The target is a colicin immunity protein/pyocin immunity protein from Actinomycetes.

Target sequence: MGAVQLSRTEAVALVQRIMDADYATEDEADGWLDRLDRALACPSGHVCDLIYWPPERELSADEVVEQAWAYRPIAL

Starting antibody Fv, with the heavy chain (HC) and light chain (LC) each numbered sequentially: VH: QVQLVQSGAEVKKPGASVKVSCKASGYIYTNYFMHWVRQAPGQGLEWMGETMSNSGKATYNEKFKGKATMTRDTSTSTAYMELSSLRSEDTAVYYCTIREKYKTPDDYWGQGTLVTVSS VL: DIVMTQTPLSLSVTPGQPASISCRSSQSVLSSRGNIHLEWYLQKPGQSPKLLIYKASNRASGVPDRFSGSGSGTGFTLKISRVEAEDVGVYYCFQTYQKPYTFGGGTKLEIK

Computed backbone of the complex, before any changes:
């Protein structure tokens, strides 16, 4: 099982670290963004877009995770 | 169409503080980093730190920790940088600058604020 | 800290002649996603800096095609194929790979 798992609380905390620029290198930030996209079942780059290119207004870290969670494909 | 307008030049004595403002006008649909860059007379550029547009949290170049405090006021679209305990070597032009992250890196620069520290 | 070393410190160029400016980083500025976090800025006399090149080789909006950037890893070059009078100023390389972000020492371009 290679799936990346994050609780909602852990995902919010990681988004907040990205928003606070609480990273030393771009590789660290890129790794967290990739991990978030996978854990939230989002297309590559989706969490990055919500953080830096929100469609209408700035989002809190919780709102980023909530909107990323709502994007997830609906299982049939 | 984004403009950054900085506060005017300041002359200060050693030991004083100064607060430089940087007001953004125009519309930016994306989140961005506001950077502060200094240039001592006749010298090169030096990155001081940044604030995130979304959280307002600051990350400092270690060289300026304790010297600089970077804040923002979202209601006025204004960023601030305060320099404390001024010394003559703090004499420089201080720039604010914005870059859009990851997609279309346009840059916007303030006109610079000269801070002169002299006894 | 990543040290950015520019050479030469200054250039004096006859209009219409090429110019080349080098920048070397003390460590790689290439991310695992393949992005090169190296930029070039021009500061014309009396002006704020302005972005010329991003990701080592991409021209910013409005930058003439006589400007080109190249390099990867730790070695980077800015070339001006035919220098014009408006190109006078100080050129800086800048890395945004690792905090603190750092500029090169600058290269002054003058016209002979």
């Amino acid at each position: 099982m290679g799936a990346v798992q994050l609780s909602r609380t852990e995902a919010v905390a990681l988004v907040q670290r990205i928003m606070d620029a609480d990273y030393a290198t771009e590789d660290e930030a890129d790794g967290w963004l990739d991990r978030l996209d996978r854990a939230l079942a989002c297309p590559s780059g989706h969490v990055c877009d919500l953080i830096y290119w929100p469609p209408e207004r700035e989002l809190s870290a919780d709102e980023v995770v909530e909107q990323a969670w709502a994007y997830r494909p609906i299982a049939l | 169409q984004v403009q950054l307008v900085q506060s005017g030049a300041e002359v200060k004595k050693p030991g004083a503080s100064v607060k430089v403002s940087c007001k953004a006008s125009g519309y930016i649909y994306t989140n961005y980093f506001m950077h502060w860059v200094r240039q001592a007379p006749g010298q090169g550029l030096e990155w001081m730190g940044e604030t995130m547009s979304n959280s307002g949290k600051a990350t400092y170049n270690e060289k300026f920790k304790g010297k600089a405090t970077m804040t923002r006021d979202t209601s006025t679209s204004t960023a601030y940088m305060e320099l404390s305990s001024l010394r003559s070597e703090d004499t420089a032009v201080y720039y604010c600058t914005i870059r859009e992250k990851y997609k279309t890196p346009d840059d916007y620069w303030g006109q610079g604020t000269l801070v002169t520290v002299s006894s | 800290d990543i040290v950015m070393t520019q050479t030469p410190l200054s250039l004096s160029v006859t209009p219409g002649q090429p110019a080349s400016i080098s920048c070397r980083s003390s460590q790689s500025v290439l991310s695992s996603r393949g992005n090169i976090h190296l930029e070039w800025y021009l500061q014309k006399p009396g002006q704020s800096p302005k972005l010329l090149i991003y990701k080592a080789s991409n021209r910013a909006s409005g930058v003439p095609d006589r400007f080109s950037g190249s390099g990867s890893g730790t070695g980077f070059t800015l070339k001006i194929s035919r220098v014009e009078a408006e190109d006078v100023g100080v050129y800086y390389c800048f890395q945004t790979y690792q905090k603190p972000y750092t500029f090169g020492g600058g290269t002054k371009l003058e016209i002979k």

The structures, and every verdict on whether a mutation helps, hurts or preserves binding, are computed rather than measured.

## Mutant 1: HC 57

Changing HC lysine 57 to phenylalanine, in CDR-H2, is expected to give a much stronger binder than the starting design, our first reference. The lysine forms a salt bridge with target Asp20. The phenylalanine gives that up and lies against both Asp20 and Asp22. Nearby, HC Tyr29 and Thr30 reach target Glu58, the latter through hydrogen bonds, while HC Tyr102 loses touch with target Cys48.

An exposed salt bridge competes with water and is often worth little, so a rigid ring covering more surface may be the better deal, even beside acidic residues. This mutant becomes the reference.

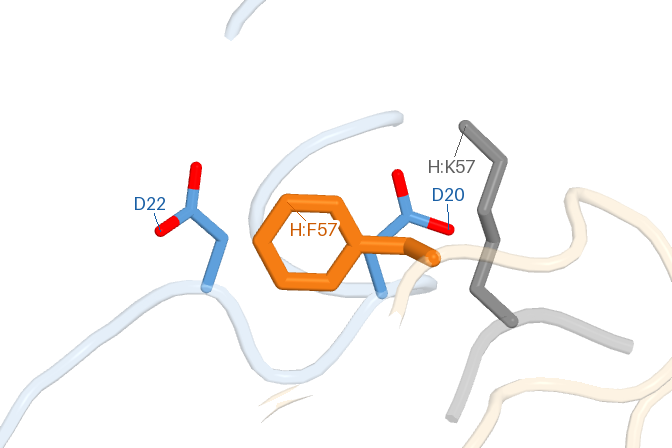
HC lysine 57 to phenylalanine beside target Asp20 and Asp22, with the old side chain gray, the new one orange and target residues blue. These views use one predicted model apiece and draw its polar contacts as dashes; the text goes by what most predictions agree on, which may be fewer bonds.

## Mutant 2: HC 52

With HC methionine 52 to lysine, computed binding stays about level. The methionine in CDR-H2 rests against target Met19 and Asp20, whereas the lysine hydrogen-bonds to the Met19 backbone. HC Tyr29 also loses its contact with target Glu58, and HC Thr30 its backbone hydrogen bond there. The new polar contact seems roughly to offset what is lost, and the reference keeps methionine.

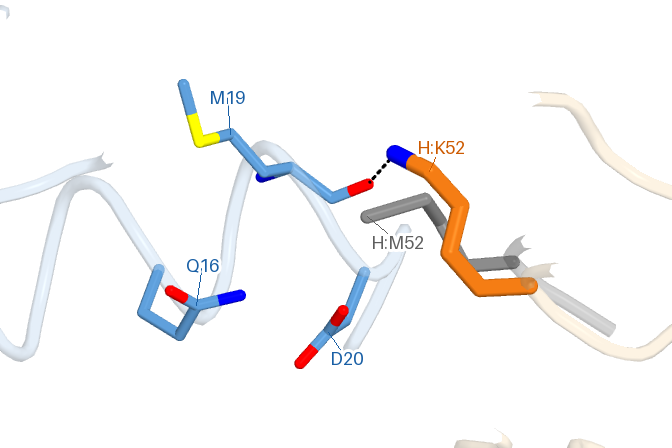
HC methionine 52 to lysine, with target Gln16, Met19 and Asp20.

## Mutant 3: HC 31

HC asparagine 31 to glycine is predicted to bind much worse. In the reference, this CDR-H1 asparagine sits against target Glu58 and hydrogen-bonds to it through both side chain and backbone. Glycine only grazes target Ile51, Tyr52 and Pro54. Removing the amide probably costs an anchor, and glycine's flexibility may loosen the loop too. Asn31 stays.

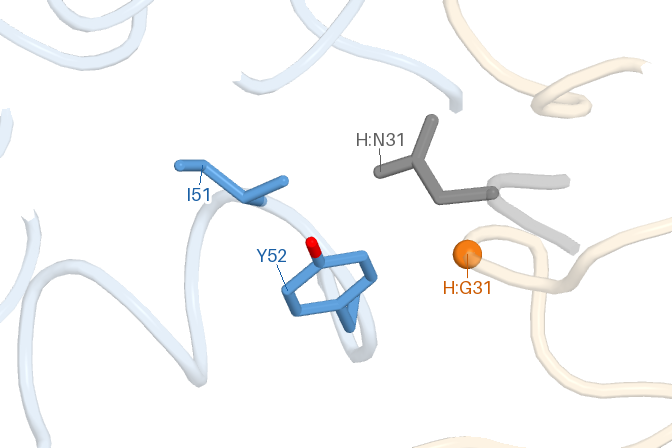
HC asparagine 31 to glycine near target Ile51 and Tyr52, with the old binder laid onto the new pose.

## Mutant 4: HC 102 and LC 30

Pair HC tyrosine 102 to glutamine with LC leucine 30 to valine, and computed binding goes up. In CDR-H3, the glutamine leans on target Tyr52 as the tyrosine did, so that contact does not need an aromatic ring. In CDR-L1, the leucine has no lasting contact, while the valine brushes target Asp27. LC Arg33 also gains a hydrogen bond to the backbone of target Asp30.

CDR-L1 may be settling better against the acidic helix, but neither mutation can be credited alone. Both go into the new reference.

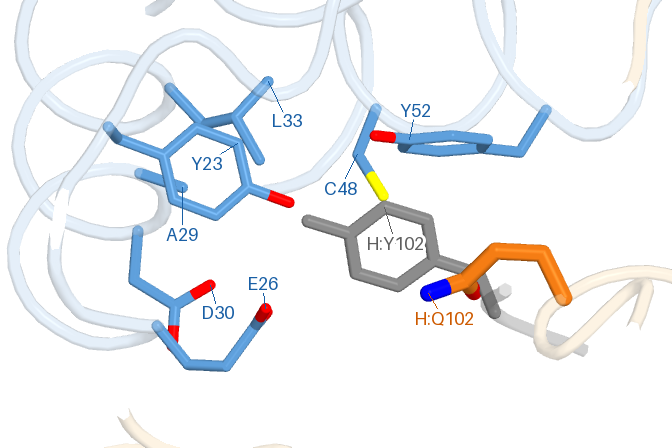
HC tyrosine 102 to glutamine, with target residues including Glu26, Cys48 and Tyr52.

## Mutant 5: HC 30 and 101, LC 30 and 97

This mutant combines HC threonine 30 to proline, HC lysine 101 to arginine, LC valine 30 to proline and LC tyrosine 97 to glutamate. It is expected to be a far weaker binder, and it has no reliable docked position from which to read new contacts.

In the reference, HC Lys101 forms a salt bridge with target Glu26. LC Tyr97, in CDR-L3, lies along target Thr25, Glu26 and Asp27, bonding backbone to backbone with Glu26 and hydrogen-bonding to Asp27. A glutamate there would face like charges, which makes it a plausible suspect. The prolines replace residues with only slight contacts, but could distort their loops. None of these is kept.

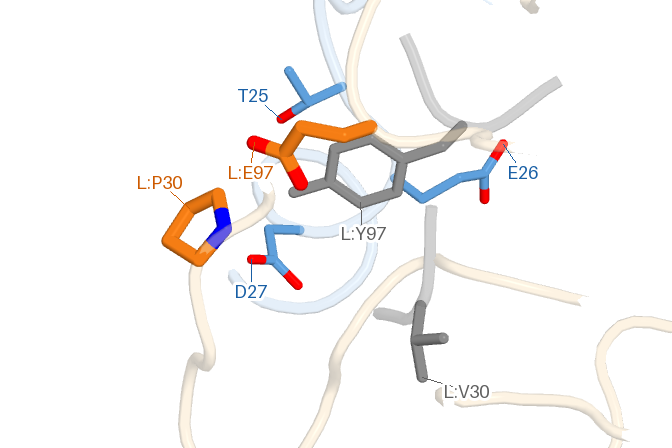
LC tyrosine 97 to glutamate and LC valine 30 to proline, with target Thr25, Glu26 and Asp27.

## Mutant 6: HC 30 and 57, LC 31 and 97

Computed binding falls sharply with HC threonine 30 to lysine, HC phenylalanine 57 to leucine, LC serine 31 to tyrosine and LC tyrosine 97 to phenylalanine. The complex is too uncertain to inspect, so only the old contacts offer clues.

Phenylalanine at LC 97 lacks the hydroxyl for a side-chain hydrogen bond to target Asp27, and leucine at HC 57 removes the ring over target Asp20 and Asp22. LC Ser31 skims target Glu26, Asp27 and Asp30, where a tyrosine may not fit. HC Thr30 has little contact to lose. The blame cannot be divided, and the reference stands.

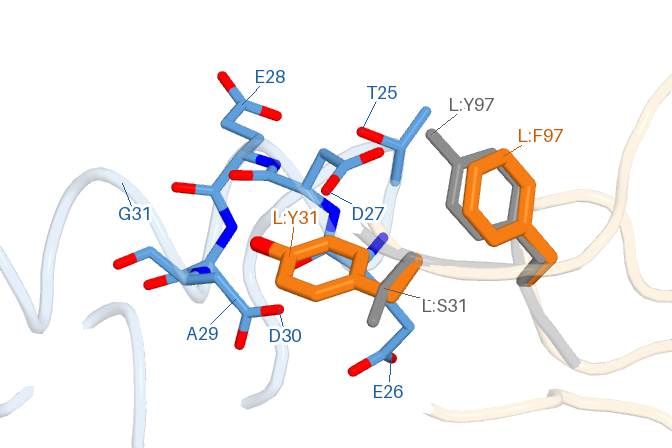
LC tyrosine 97 to phenylalanine and LC serine 31 to tyrosine by target Thr25 through Gly31, with the mutant laid onto the earlier pose.

## Mutant 7: HC 29

On its own, HC tyrosine 29 to serine makes the design a much weaker predicted binder. The tyrosine only just reaches target Glu58, and the serine only just reaches target Trp53 and Pro54.

The larger changes are next door. HC Asn31 trades its hydrogen bonds with Glu58 for one to the target Ile51 backbone, and HC Phe33 leaves target Asp20. New contacts from HC Met52 to target Met19 and from HC Ser53 to Glu58 apparently do not compensate. My reading is that the tyrosine holds CDR-H1 in shape. It stays.

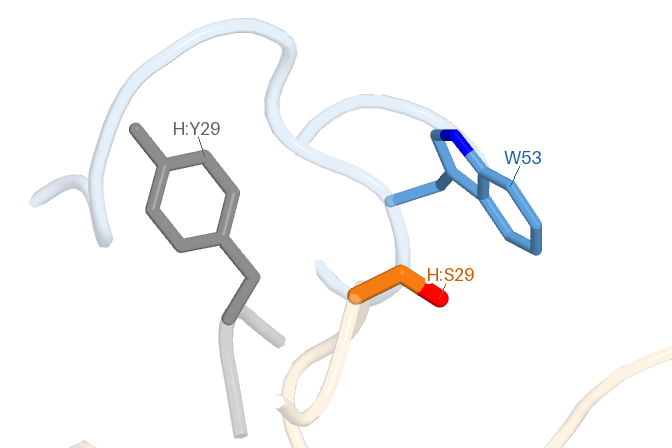
HC tyrosine 29 to serine near target Trp53, with the old binder laid onto the new pose.

## Mutant 8: HC 29, 55, 57 and 102

Here HC tyrosine 29 to serine comes with HC serine 55 to threonine, HC phenylalanine 57 to lysine and HC glutamine 102 to glutamate. The combination is predicted to bind far worse, and no dependable pose emerges.

Ser29 and Lys57 have each already fared poorly in single comparisons, so they could be explanation enough. Threonine might also disturb the hydrogen bond from HC Ser55 to target Asp20, and glutamate brings negative charge to the contact with target Tyr52, near Glu26. The reference is unchanged.

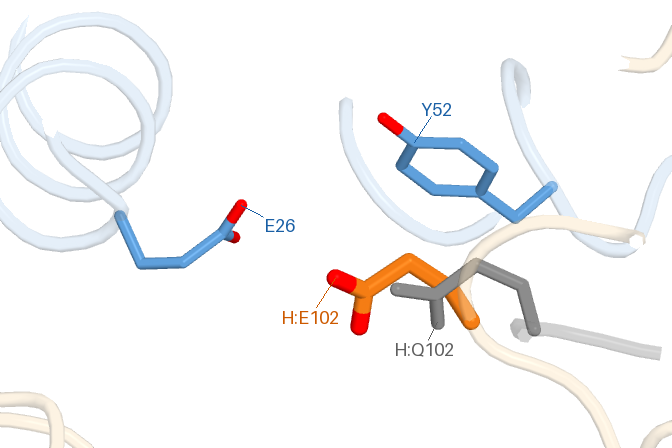
HC glutamine 102 to glutamate by target Glu26 and Tyr52, with the mutant laid onto the earlier pose.

## Mutant 9: HC 52 and 103, LC 56 and 98

Together, HC methionine 52 to lysine, HC lysine 103 to tyrosine, LC alanine 56 to glycine and LC glutamine 98 to serine are expected to make a stronger binder.

HC Lys52 again hydrogen-bonds to the target Met19 backbone, replacing a faint methionine contact. HC 103 gives up its contact with target Tyr52, and LC 56, in CDR-L2, has no consistent partner before or after. At LC 98, glutamine's packing against target Thr25 becomes serine's light touch on Ala24 and Thr25. HC Asn31 loses its backbone hydrogen bond to target Glu58.

These contacts do not explain the gain, especially as Lys52 was neutral alone. All four mutations enter the reference.

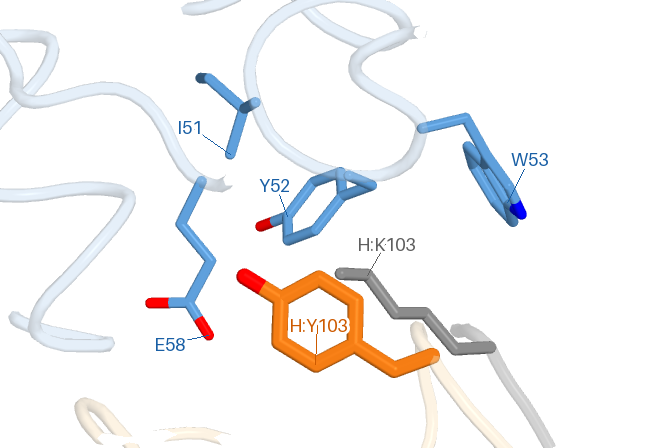
HC lysine 103 to tyrosine, with target Ile51, Tyr52, Trp53 and Glu58.

## Mutant 10: HC 30

HC threonine 30 to aspartate leaves predicted binding essentially unchanged. Neither residue engages the target consistently, which probably explains why a negative charge is tolerated. HC Lys52 gains a salt bridge with target Glu58, to no evident benefit. The reference keeps threonine.

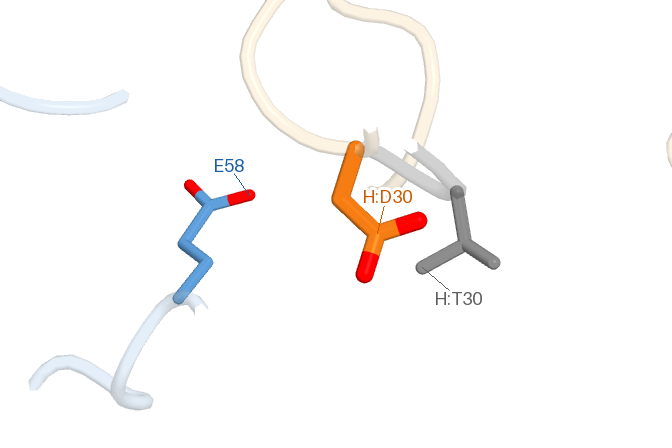
HC threonine 30 to aspartate, with target Glu58.

## Mutant 11: HC 55 and LC 33

For HC serine 55 to isoleucine plus LC arginine 33 to serine, computed binding goes down steeply. The antibody cannot be placed on the target with any certainty.

Both old residues have clear jobs. HC Ser55 hydrogen-bonds to target Asp20, which an isoleucine side chain cannot do. LC Arg33 lies against target Asp30, bonds to its backbone and forms salt bridges with Asp30 and Asp34, where serine has neither the reach nor the charge. Either loss could be responsible, and both mutations are dropped.

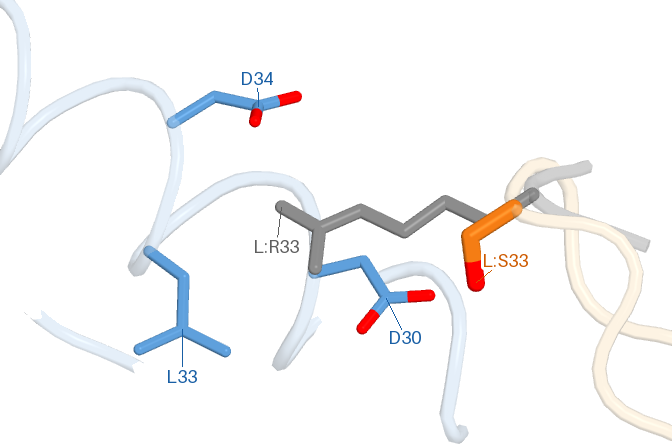
LC arginine 33 to serine by target Asp30, Leu33 and Asp34, with the mutant laid onto the earlier pose.

## Mutant 12: HC 30, 33 and 103, LC 98

Taking HC threonine 30 to alanine, HC phenylalanine 33 to tyrosine, HC tyrosine 103 to asparagine and LC serine 98 to alanine is predicted to bind about as well as the reference.

HC Phe33 rests on target Asp20 and Ala21. The tyrosine rests on Met19 and Ala21 and hydrogen-bonds to the Met19 backbone, while HC Lys52 gives up that bond for a salt bridge with target Glu58. This looks like one donor replacing another. HC 30 and 103 remain disengaged, and LC Ala98 brushes target Ala24 and Thr25 just as serine does. Nothing is carried forward.

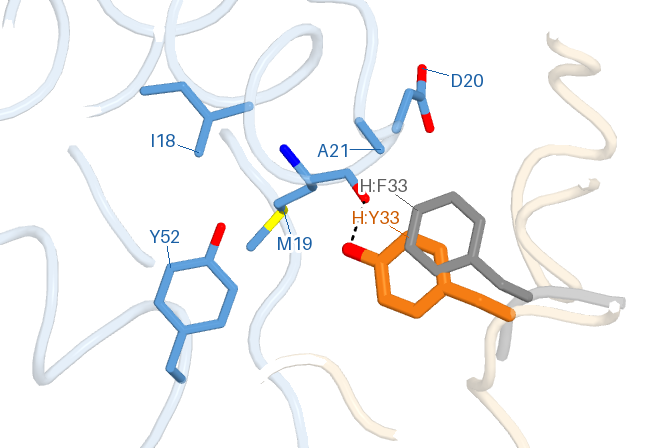
HC phenylalanine 33 to tyrosine, with target residues including Met19, Asp20 and Ala21.

## Mutant 13: HC 53

Computed binding holds steady with HC serine 53 to isoleucine. Neither side chain keeps contact with the target, so there appears to be room for the extra bulk. HC Lys52 picks up contact with target Asp20 and a salt bridge with Glu58, and HC Asn54 hydrogen-bonds to Glu58. More contacts do not automatically mean a better prediction, and serine stays.

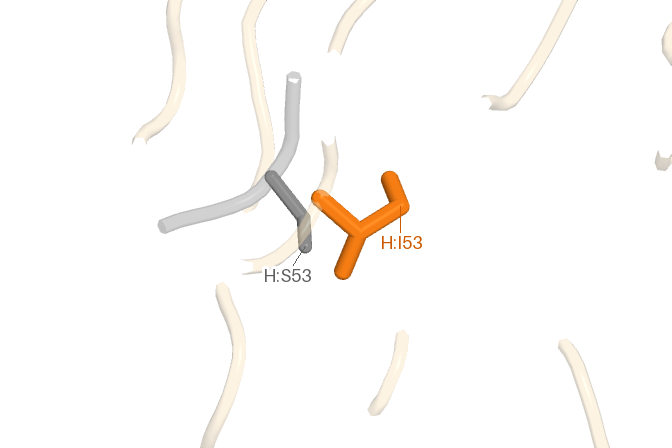
HC serine 53 to isoleucine, with no target residue near enough to draw.

## Mutant 14: HC 33 and 103, LC 31 and 99

HC phenylalanine 33 to tyrosine, HC tyrosine 103 to tryptophan, LC serine 31 to glycine and LC lysine 99 to phenylalanine give what is expected to be a much weaker binder. The modelled complex is too unsettled to show new contacts.

Tyr33 was tolerated in mutant 12, and HC 103 is disengaged in the reference, so I would look first at the light chain. LC Lys99 hydrogen-bonds to the backbone of target Ala21 and pairs backbone to backbone with Ala24, and a phenyl ring cannot replace lysine's amine. Glycine could also loosen CDR-L1 beside target Asp27 and Asp30. Neither idea is tested alone, and the reference stands.

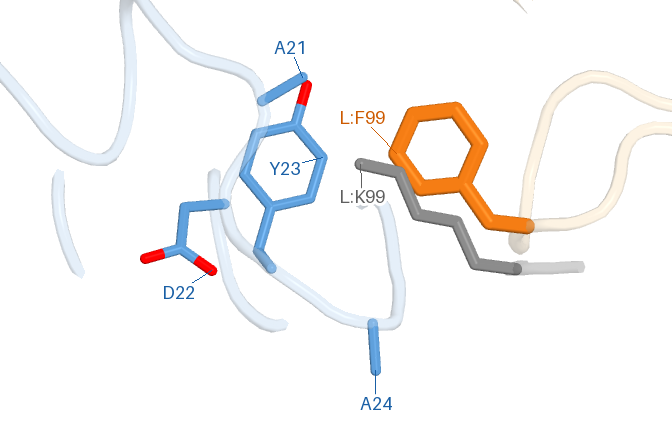
LC lysine 99 to phenylalanine, with target Ala21, Asp22, Tyr23 and Ala24.

## Mutant 15: LC 98

LC serine 98 to isoleucine is predicted to bind much worse. Where serine only skims target Ala24 and Thr25, isoleucine presses against Thr25, and neighbouring LC Tyr97 loses its own contact with that residue. Glutamine, serine and alanine are all accommodated here, so the problem is probably isoleucine's branching close to the backbone rather than length. Serine is kept.

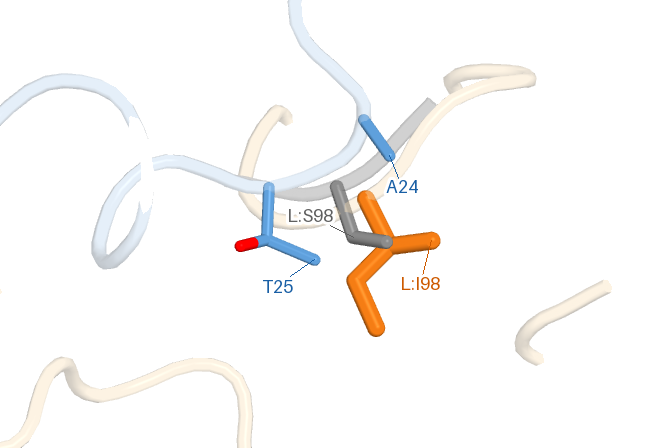
LC serine 98 to isoleucine, with target Ala24 and Thr25.

## What the predictions favor

The best design overall is mutant 9: VH: QVQLVQSGAEVKKPGASVKVSCKASGYIYTNYFMHWVRQAPGQGLEWMGETKSNSGFATYNEKFKGKATMTRDTSTSTAYMELSSLRSEDTAVYYCTIREKQYTPDDYWGQGTLVTVSS VL: DIVMTQTPLSLSVTPGQPASISCRSSQSVVSSRGNIHLEWYLQKPGQSPKLLIYKGSNRASGVPDRFSGSGSGTGFTLKISRVEAEDVGVYYCFQTYSKPYTFGGGTKLEIK

It carries HC Lys52, Phe57, Gln102 and Tyr103, and LC Val30, Gly56 and Ser98. It is predicted to bind much better than the starting design, with moderate confidence in the modelled interface.

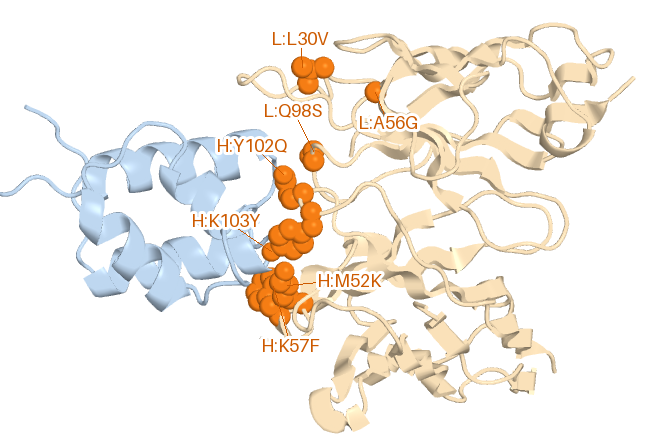
The final complex, with the target pale blue, the binder pale orange and side chains that differ from the start as orange spheres.

Around target Asp20 to Asp22, the predictions favor rings at HC 57 and 33, with small, polar HC Ser55 bonding to Asp20. Phe57 is the clearest single gain, so matching every acid with a positive charge is not the rule. HC Asn31 by target Glu58 is favored too, along with HC Tyr29, which probably supports it. HC Gln102 suffices against target Tyr52.

On the acidic helix, the favored designs keep positive charges and hydrogen-bond donors: HC Lys101 for Glu26, LC Ser32 and Tyr97 for Asp27, and LC Arg33 for Asp30 and Asp34. LC Lys99 and Tyr97 also hold the target backbone from Ala21 to Glu26. The case for these residues rests on contacts and combined mutants, so it is less direct.

HC 30, 52, 53 and 103 tolerate some variation. The predictions argue against glycine at HC 31, serine at HC 29 and isoleucine at LC 98, and, more tentatively, against stripping donors from the acidic surface or placing a negative charge at LC 97.